# A nanobody against TcaA, substitution by substitution

Let us begin with the surface the nanobody covered. On TcaA, a teicoplanin resistance associated membrane protein from Bacillales, it lay across acid-rich helices bearing tyrosines, a leucine-bearing loop and an acidic strand. Every structure and binding effect here was predicted and, however believable, none was measured.

The target sequence, possibly a single domain: MPVKLKFNKDQIEKHQKNAEIKEDVQTFMEDYTDALNEAYEEEEFSYVSSYFKSDSKAADHIEDRVESGDDVEYSDPKVTKYSKNGDTVTIETEKKDKSGNTIRSQYVLDYDDLLSDFEIKSYTDI

The starting nanobody: QVQLQESGGGLVQPGGSLRLSCAASGTIIDGRRFGWYRQAPGKERELVASIGASGRTKYAESVEGRFTISRDNVKNTLYLQMNSLKPEDTAMYYCRDGGDKSWGQGTQVTVSS

This is the structural model for those sequences.
């Protein structure tokens, strides 16, 4: 199957923008994971609340878990799958728990293209 | 209610420096997401620099190496140090609380000979 690798200017800019958004969501997940660890350590949701869409199911779930006082610490978050449809970004991640086990999750994020910013709407461990 | 007050803008020659300040009330800058954005005439508002809850920073490619975002938790103030300023840095600069989605009123930076 022949592959035509030549792109016009608009297609090149869109490809570059998508790559930037993918890199940005990796950075966002790293910052989120640090904030999440702080929230668990302090048993205080406010350390991580700004990463969530207001009144989202994800925010409620994390708030409940943080307040339960679980001894949770994650490391090495990695985005392993990425897709974008309009302003919705869907990713799969891997991270390590304290025992070194790999935890896999799917996140659904709202992306604000104008502000280059994300909010977590939902997540599911898989 | 979160209120953000920017200051420190002005007219400066190319190659010069400015430090912008964003004084916050109704929120605590320590441990929260904040960012600086700018809007040039006829252009959309764009991210310049951000600082995450853990202190991780991010910069627009056009300002990397020249601008530094920081915060002073005692003064509850966010800063943007801008060095080696260029005419294309001319814009209204805004502080934003990422959690509350609040904006300041903006401070004008004009880089012109």
């Amino acid at each position: 199957m022949p592959v035509k690798l030549k792109f016009n200017k608009d297609q090149i800019e869109k490809h570059q923008k998508n790559a930037e958004i993918k890199e940005d969501v990796q950075t966002f997940m790293e910052d989120y994971t640090d904030a999440l660890n702080e929230a668990y350590e302090e048993e205080e949701f406010s350390y991580v609340s700004s990463y969530f869409k207001s009144d989202s199911k994800a925010a409620d779930h994390i708030e409940d878990r943080v307040e339960s006082g679980d001894d949770v610490e994650y490391s090495d978050p990695k985005v392993t799958k990425y897709s974008k449809n309009g302003d919705t970004v869907t990713i799969e991640t891997e991270k390590k728990d304290k025992s070194g086990n790999t935890i896999r999750s799917q996140y659904v994020l709202d992306y604000d293209d104008l502000l280059s910013d994300f909010e977590i709407k939902s997540y599911t461990d898989i | 209610q979160v209120q953000l007050q920017e200051s420190g803008g002005g007219l400066v020659q190319p190659g010069g420096s400015l430090r912008l300040s964003c004084a916050a009330s109704g929120t605590i800058i320590d441990g929260r997401r904040f960012g600086w954005y700018r809007q040039a005439p006829g252009k959309e508002r764009e991210l310049v620099a951000s600082i995450g809850a853990s202190g991780r920073t991010k910069y627009a490619e056009s300002v990397e190496g020249r601008f530094t975002i920081s915060r002073d938790n005692v003064k509850n103030t966010l800063y943007l140090q801008m060095n080696s300023l260029k005419p294309e840095d001319t814009a209204m600069y805004y502080c934003r609380d990422g959690g509350d989605k609040s904006w300041g009123q903006g401070t004008q930076v004009t880089v012109s000979s």

Numbering runs sequentially along each chain, without an antibody scheme. At the outset, the binder's CDR1 and CDR2 faced the helices, CDR3 reached the strand, and framework residues Y37, E44 and W103 covered target L114 and L115. A script chose the substitutions, and each variant was compared with the incumbent, the best design up to then.

## G98K

We start in CDR3, where binder G98 grazed target S50. Lysine there ranked better and became the incumbent. It only brushed target D117, while binder R96 lost its salt bridge to that residue. Extra positive charge may have suited the acidic strand, but the contacts did not explain the gain.

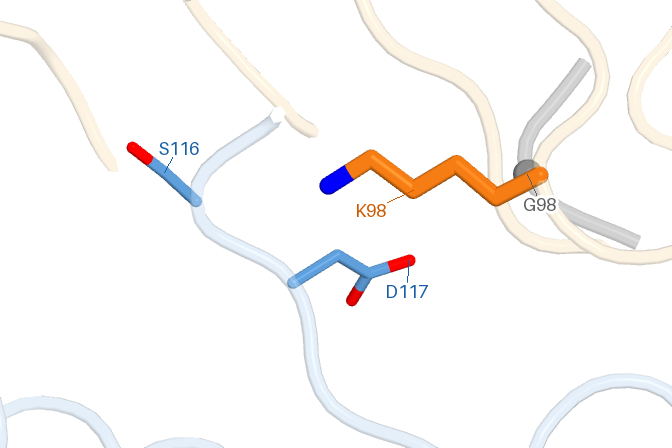
G98K near target S116 and D117, with the old side chain gray, the new one orange and target residues blue. The close-ups each come from a single predicted structure, whose polar contacts are dashed; only those that persist from model to model count as bonds in the text.

## R33M

In CDR1, R33 hydrogen-bonded to target S50, packed against S50 and Y51, and paired with D117. Methionine was computed to be unfavorable. The binder shifted, leaving M33 against target F28 and Y51. A greasy chain apparently could not replace arginine's charge and hydrogen bonds.

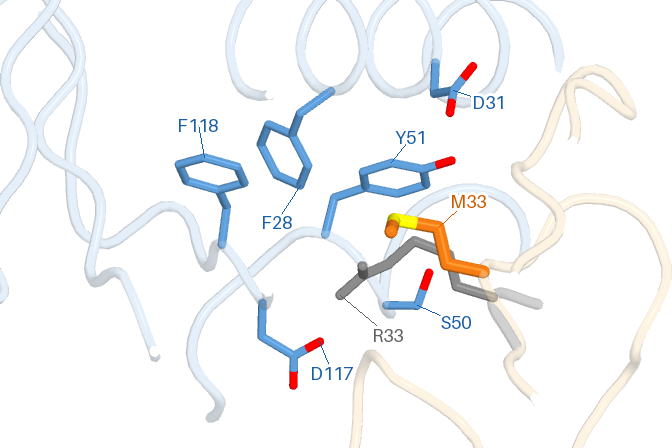
R33M with target F28, S50, Y51 and D117.

## A53L/R96P

A53, in CDR2, leaned on target Y51 and bonded to it through its backbone, while R96, in CDR3, skimmed target L115. The variant ranked worse. In a shifted pose, L53 met target A35 and E38, P96 met L115, and binder R33 lost its hold on target S50 and Y51. Either substitution could have been responsible.

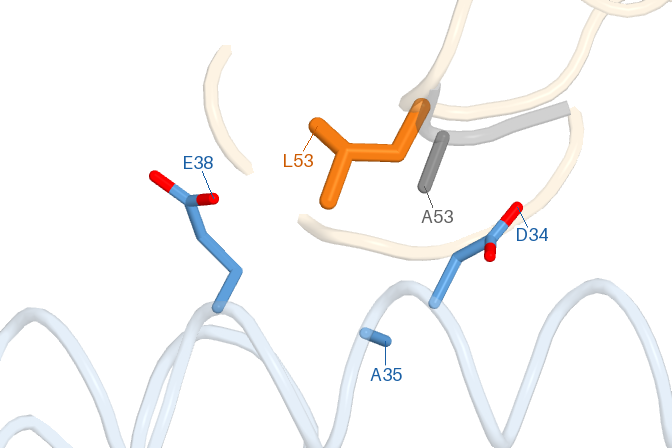
A53L with target D34, A35 and E38, the old binder laid onto the new pose.

## K58Y

K58, in CDR2, formed a salt bridge with target D24. With tyrosine, the ranking was essentially unchanged and the incumbent stayed. The ring scarcely reached target D24 and T27, so the bridge had probably been worth little.

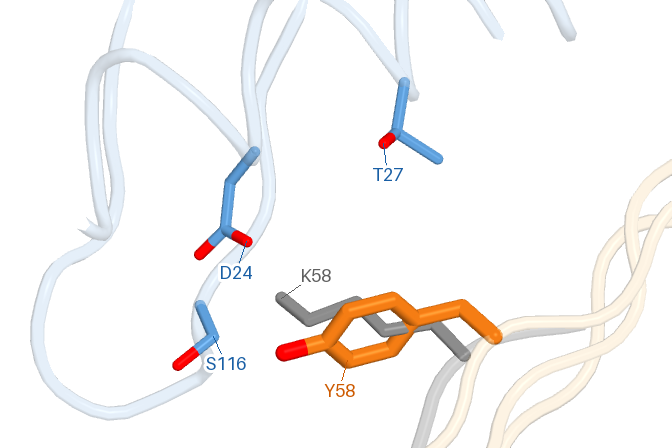
K58Y with target D24, T27 and S116.

## S54N

Staying in CDR2, S54 sat against target D34 and hydrogen-bonded to it. Asparagine ranked worse. It still packed there and bonded to the backbone of D34, which suggests that serine's small size or bonding geometry fitted more comfortably.

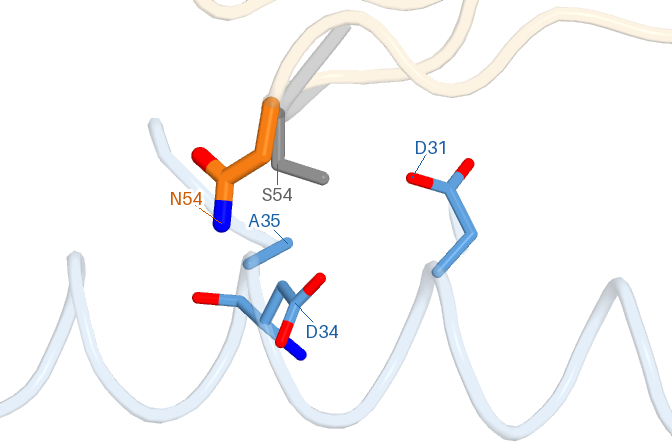
S54N with target D31, D34 and A35.

## G52R/K58Y

Here the tyrosine at 58, replacing the lysine paired with target D24, came with a substitution at CDR2's G52, which lightly touched target D31 and Y51. This ranked far worse, and no reliable binding arrangement emerged. Since K58Y alone had been neutral, suspicion fell on the arginine, which probably had no room.

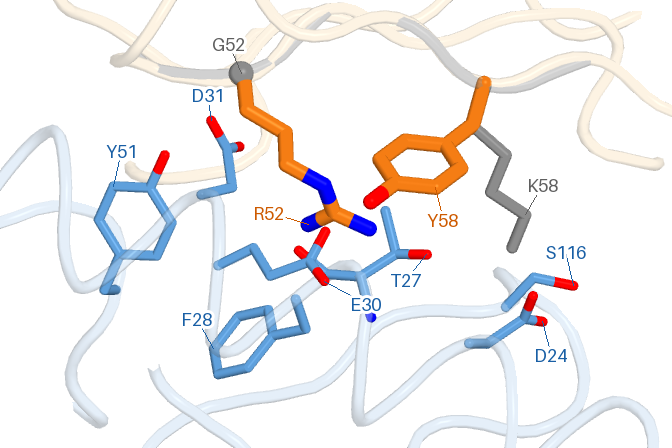
G52R/K58Y laid onto the earlier design's pose, with target D24, T27, D31 and Y51.

## A53I/R56K

Besides A53 and its bond to target Y51, this variant changed CDR2's R56, which packed on target E30 and D31 and bridged E30 and D34. The pair was computed to be unfavorable. Lysine kept the salt bridges without the packing, I53 touched Y51 without the backbone bond, and binder S54 lost its bond to target D34. Charge alone, it seemed, did not preserve the loop's fit.

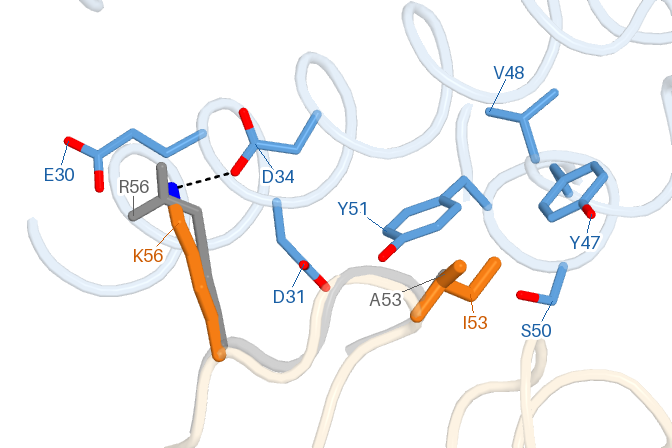
A53I/R56K with target E30, D31, D34 and Y51.

## R33M/S54Y

Now take R33, which held target S50, Y51 and D117, together with S54, which held target D34. Replacing both ranked worse. The binder moved, with M33 on target T27 and Y54 hardly reaching target E30. R33M had already been unfavorable alone, so the tyrosine's share was unclear.

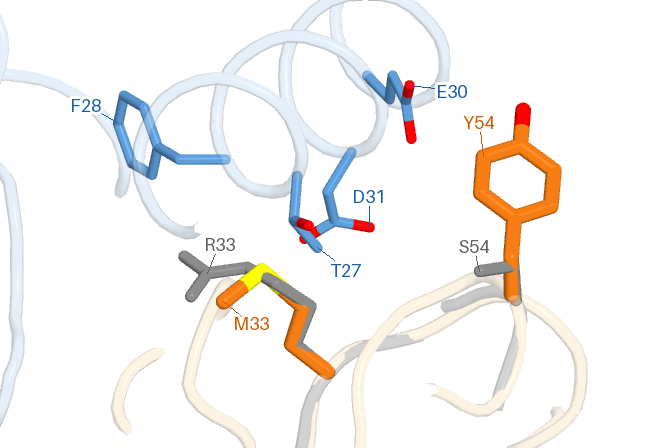
R33M/S54Y with target T27, F28, E30 and D31, the old binder laid onto the new pose.

## A53P

Next, A53, with its packing and backbone bond to target Y51, was changed on its own. Proline ranked far worse. It rested on target D31 and gave up both contacts with Y51. Proline lacks a backbone NH and restricts the chain's angles, so it may have distorted CDR2.

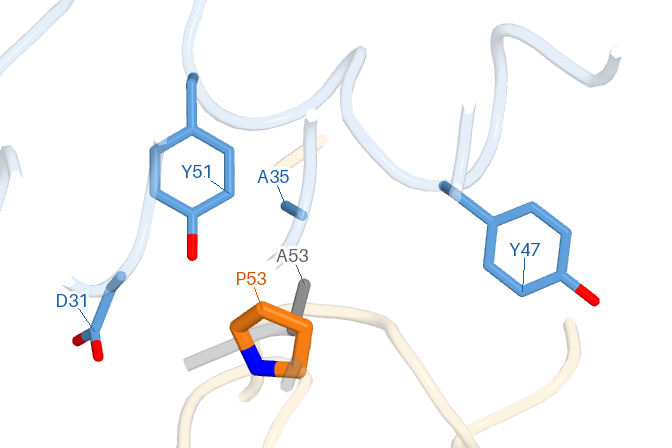
A53P with target D31, A35, Y47 and Y51.

## G99V

Back in CDR3, G99 made glancing contact with target S50. Valine was computed to be about neutral and was not kept. It touched S50 just as faintly, so this position probably contributed little.

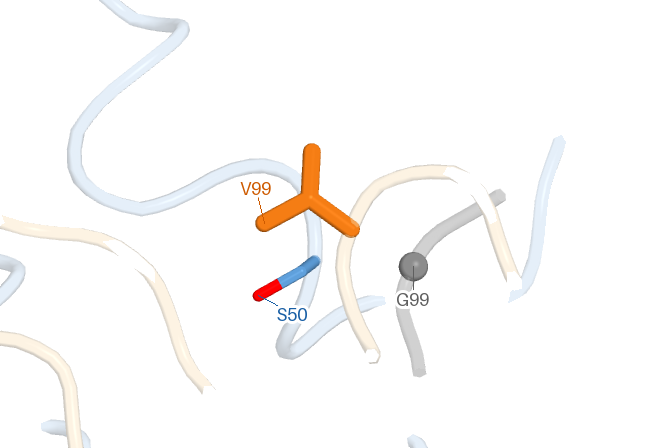
G99V with target S50.

## G31Y

The binder's G31, in CDR1, just reached target S46 and Y47. Tyrosine left the ranking about level, and the incumbent stood. The new ring packed against target Y47, but binder S54 lost its bond to target D34; perhaps the two effects cancelled.

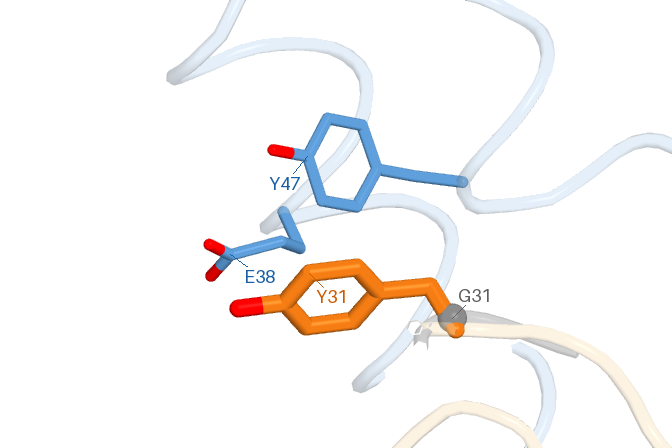
G31Y with target E38 and Y47.

## K98N/K101N

In CDR3, K98 lay at the edge of target D117 and K101 paired with target E119. Asparagines at both ranked worse. They merely brushed target D117 and L115, and the E119 bridge disappeared. Although binder R96 regained D117, the acidic strand seemed to prefer a more positive loop.

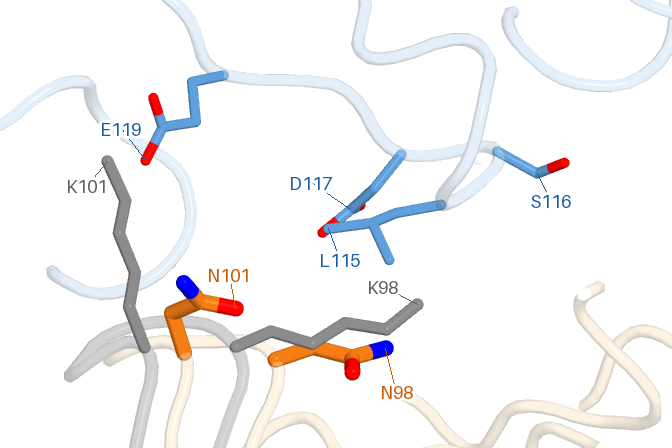
K98N/K101N with target L115, S116, D117 and E119.

## G52I

We return to G52, close to target D31 and Y51. Isoleucine was computed to be strongly unfavorable. The model could not place the binder with confidence, plausibly because a branched side chain crowded the space glycine had left open.

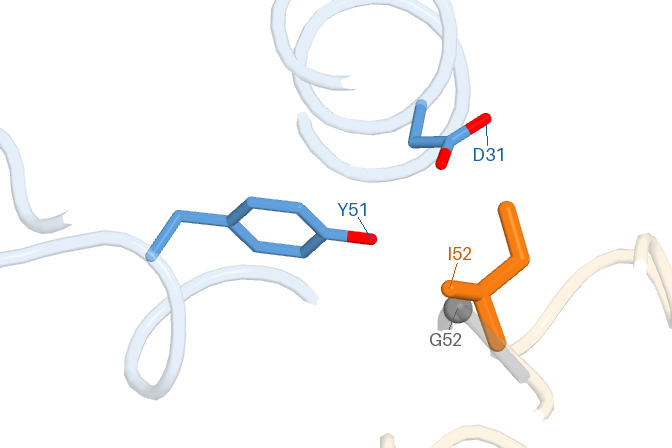
G52I with target D31 and Y51.

## D30S/S54R

The binder's D30, in CDR1, had no lasting target contact, whereas S54 bonded to target D34. This combination ranked worse. S30 stayed out of contact, and R54 packed on D34 with neither a hydrogen bond nor a salt bridge. Position 54 was the likelier culprit: an opposite charge needs suitable geometry to be useful.

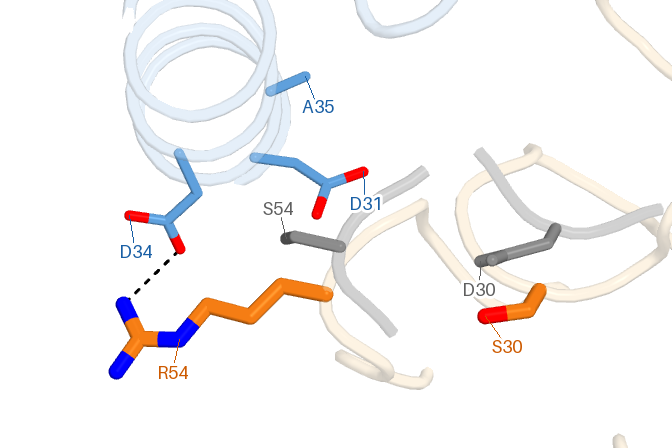
D30S/S54R with target D31, D34 and A35.

## G52L

Leucine was also tried at G52, beside target D31 and Y51. It ranked far worse, again without a trustworthy pose. Charged and hydrophobic replacements had now behaved alike, pointing to a need for glycine's smallness or backbone freedom.

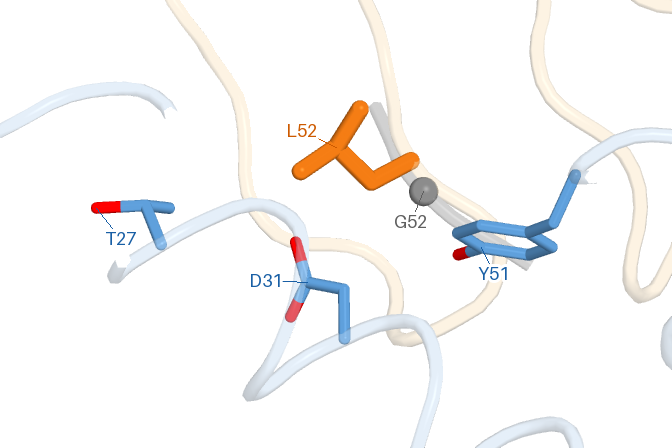
G52L with target T27, D31 and Y51.

## R32N/A53F

R32, in CDR1, made no steady contact, and A53 still bonded to target Y51. Changing both was computed to be favorable, giving a new incumbent that also carried G98K. N32 stayed clear of the target, while F53 spread over target D34, A35, E38 and Y47 and moved its backbone bond to target D31. The broad ring was a plausible source of the gain, though neither substitution was tested alone. Notice that the backbone bond to Y51 proved replaceable.

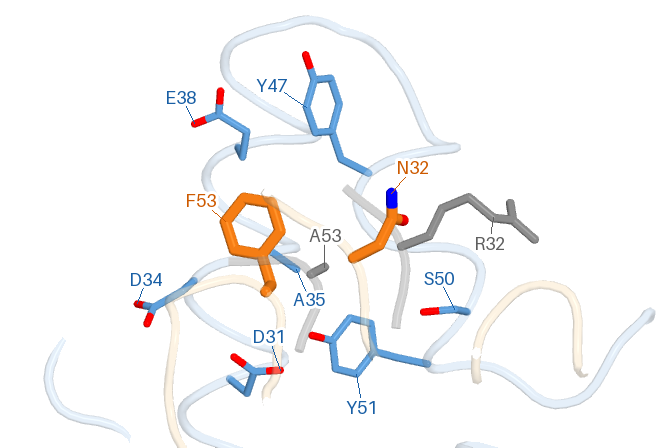
R32N/A53F with target D31, D34, A35, E38, Y47 and Y51.

## R33N/G99M

In this incumbent, R33 engaged target S50, Y51 and D117, and G99 grazed S50. The double substitution ranked far worse. N33 hydrogen-bonded to target Y51, M99 packed on S50, and binder R96 took over D117. Given the earlier variants, losing arginine was the likelier cause, although methionine may have contributed.

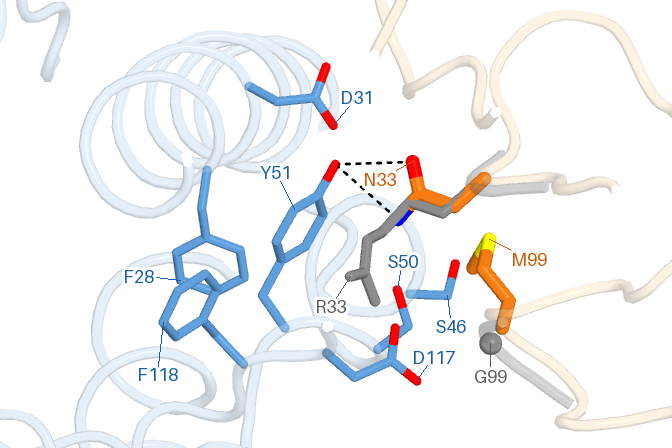
R33N/G99M with target F28, S50, Y51 and D117.

## G31F/K58D

Binder G31 by now had no steady contact, while K58 packed and paired with target D24. The variant ranked better and replaced the incumbent. The pose shifted: F31 took the patch on target D34, A35 and E38 where F53 had sat, and its backbone bonded to target Y51. Binder N32 found target S50, and binder R33 traded its former partners for target D31. D58 sat near the like-charged target D24, so the ring and the rearrangement more plausibly explained the gain, though the substitutions were not separated.

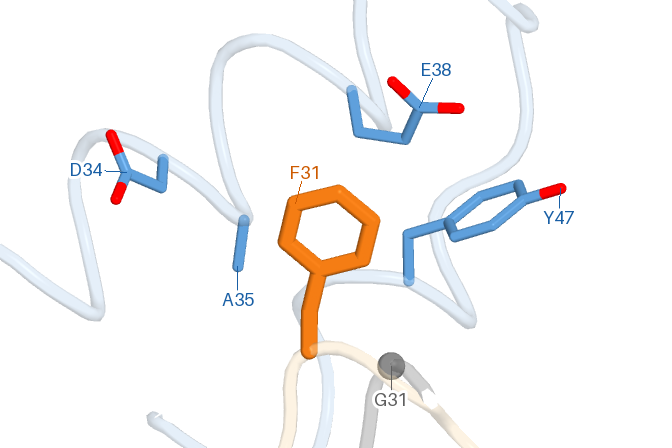
G31F with target D34, A35, E38 and Y47.

## The design with G31F/R32N/A53F/K58D/G98K

That last incumbent was the best overall. It ranked far better than the start, and its predicted interface was confident.

Its sequence: QVQLQESGGGLVQPGGSLRLSCAASGTIIDFNRFGWYRQAPGKERELVASIGFSGRTDYAESVEGRFTISRDNVKNTLYLQMNSLKPEDTAMYYCRDKGDKSWGQGTQVTVSS

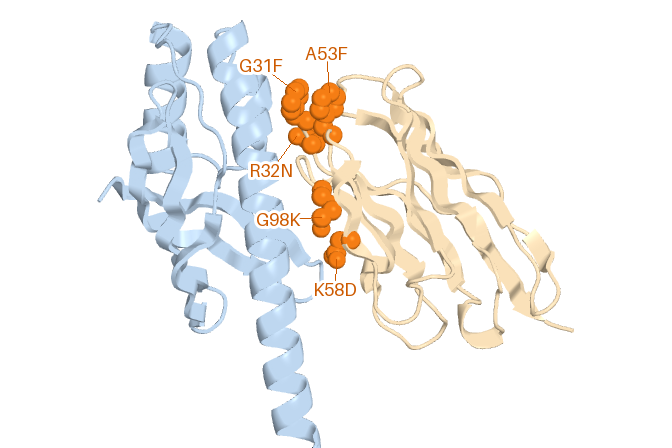
The whole final complex, with the target pale blue, the binder pale orange and side chains that differ from the start as orange spheres.

So what did this target want? The predictions favored positive side chains placed against its acids. In the final model, binder R33 paired with target D31, R56 with target E30, D31 and D34, R96 and K98 with target D117, and K101 with target E119.

They also favored an aromatic ring on the helical patch at target D34, A35 and E38, supplied first by F53 and finally by F31, each introduced with another substitution. Small polar side chains completed that face, with binder S54 on target D34 and N32 on target S50. Framework Y37 and W103 covered target L115, and E44 covered L114, though none of these was varied.

The predictions argued against bulk at binder position 52, proline at 53, larger residues at 54, and removing the charge at 33 or from both CDR3 lysines. Positions 58 and 99 looked more tolerant, although binder D58 and E61 remained near like charges on target D24 and E20, and nothing showed those pairings to be helpful.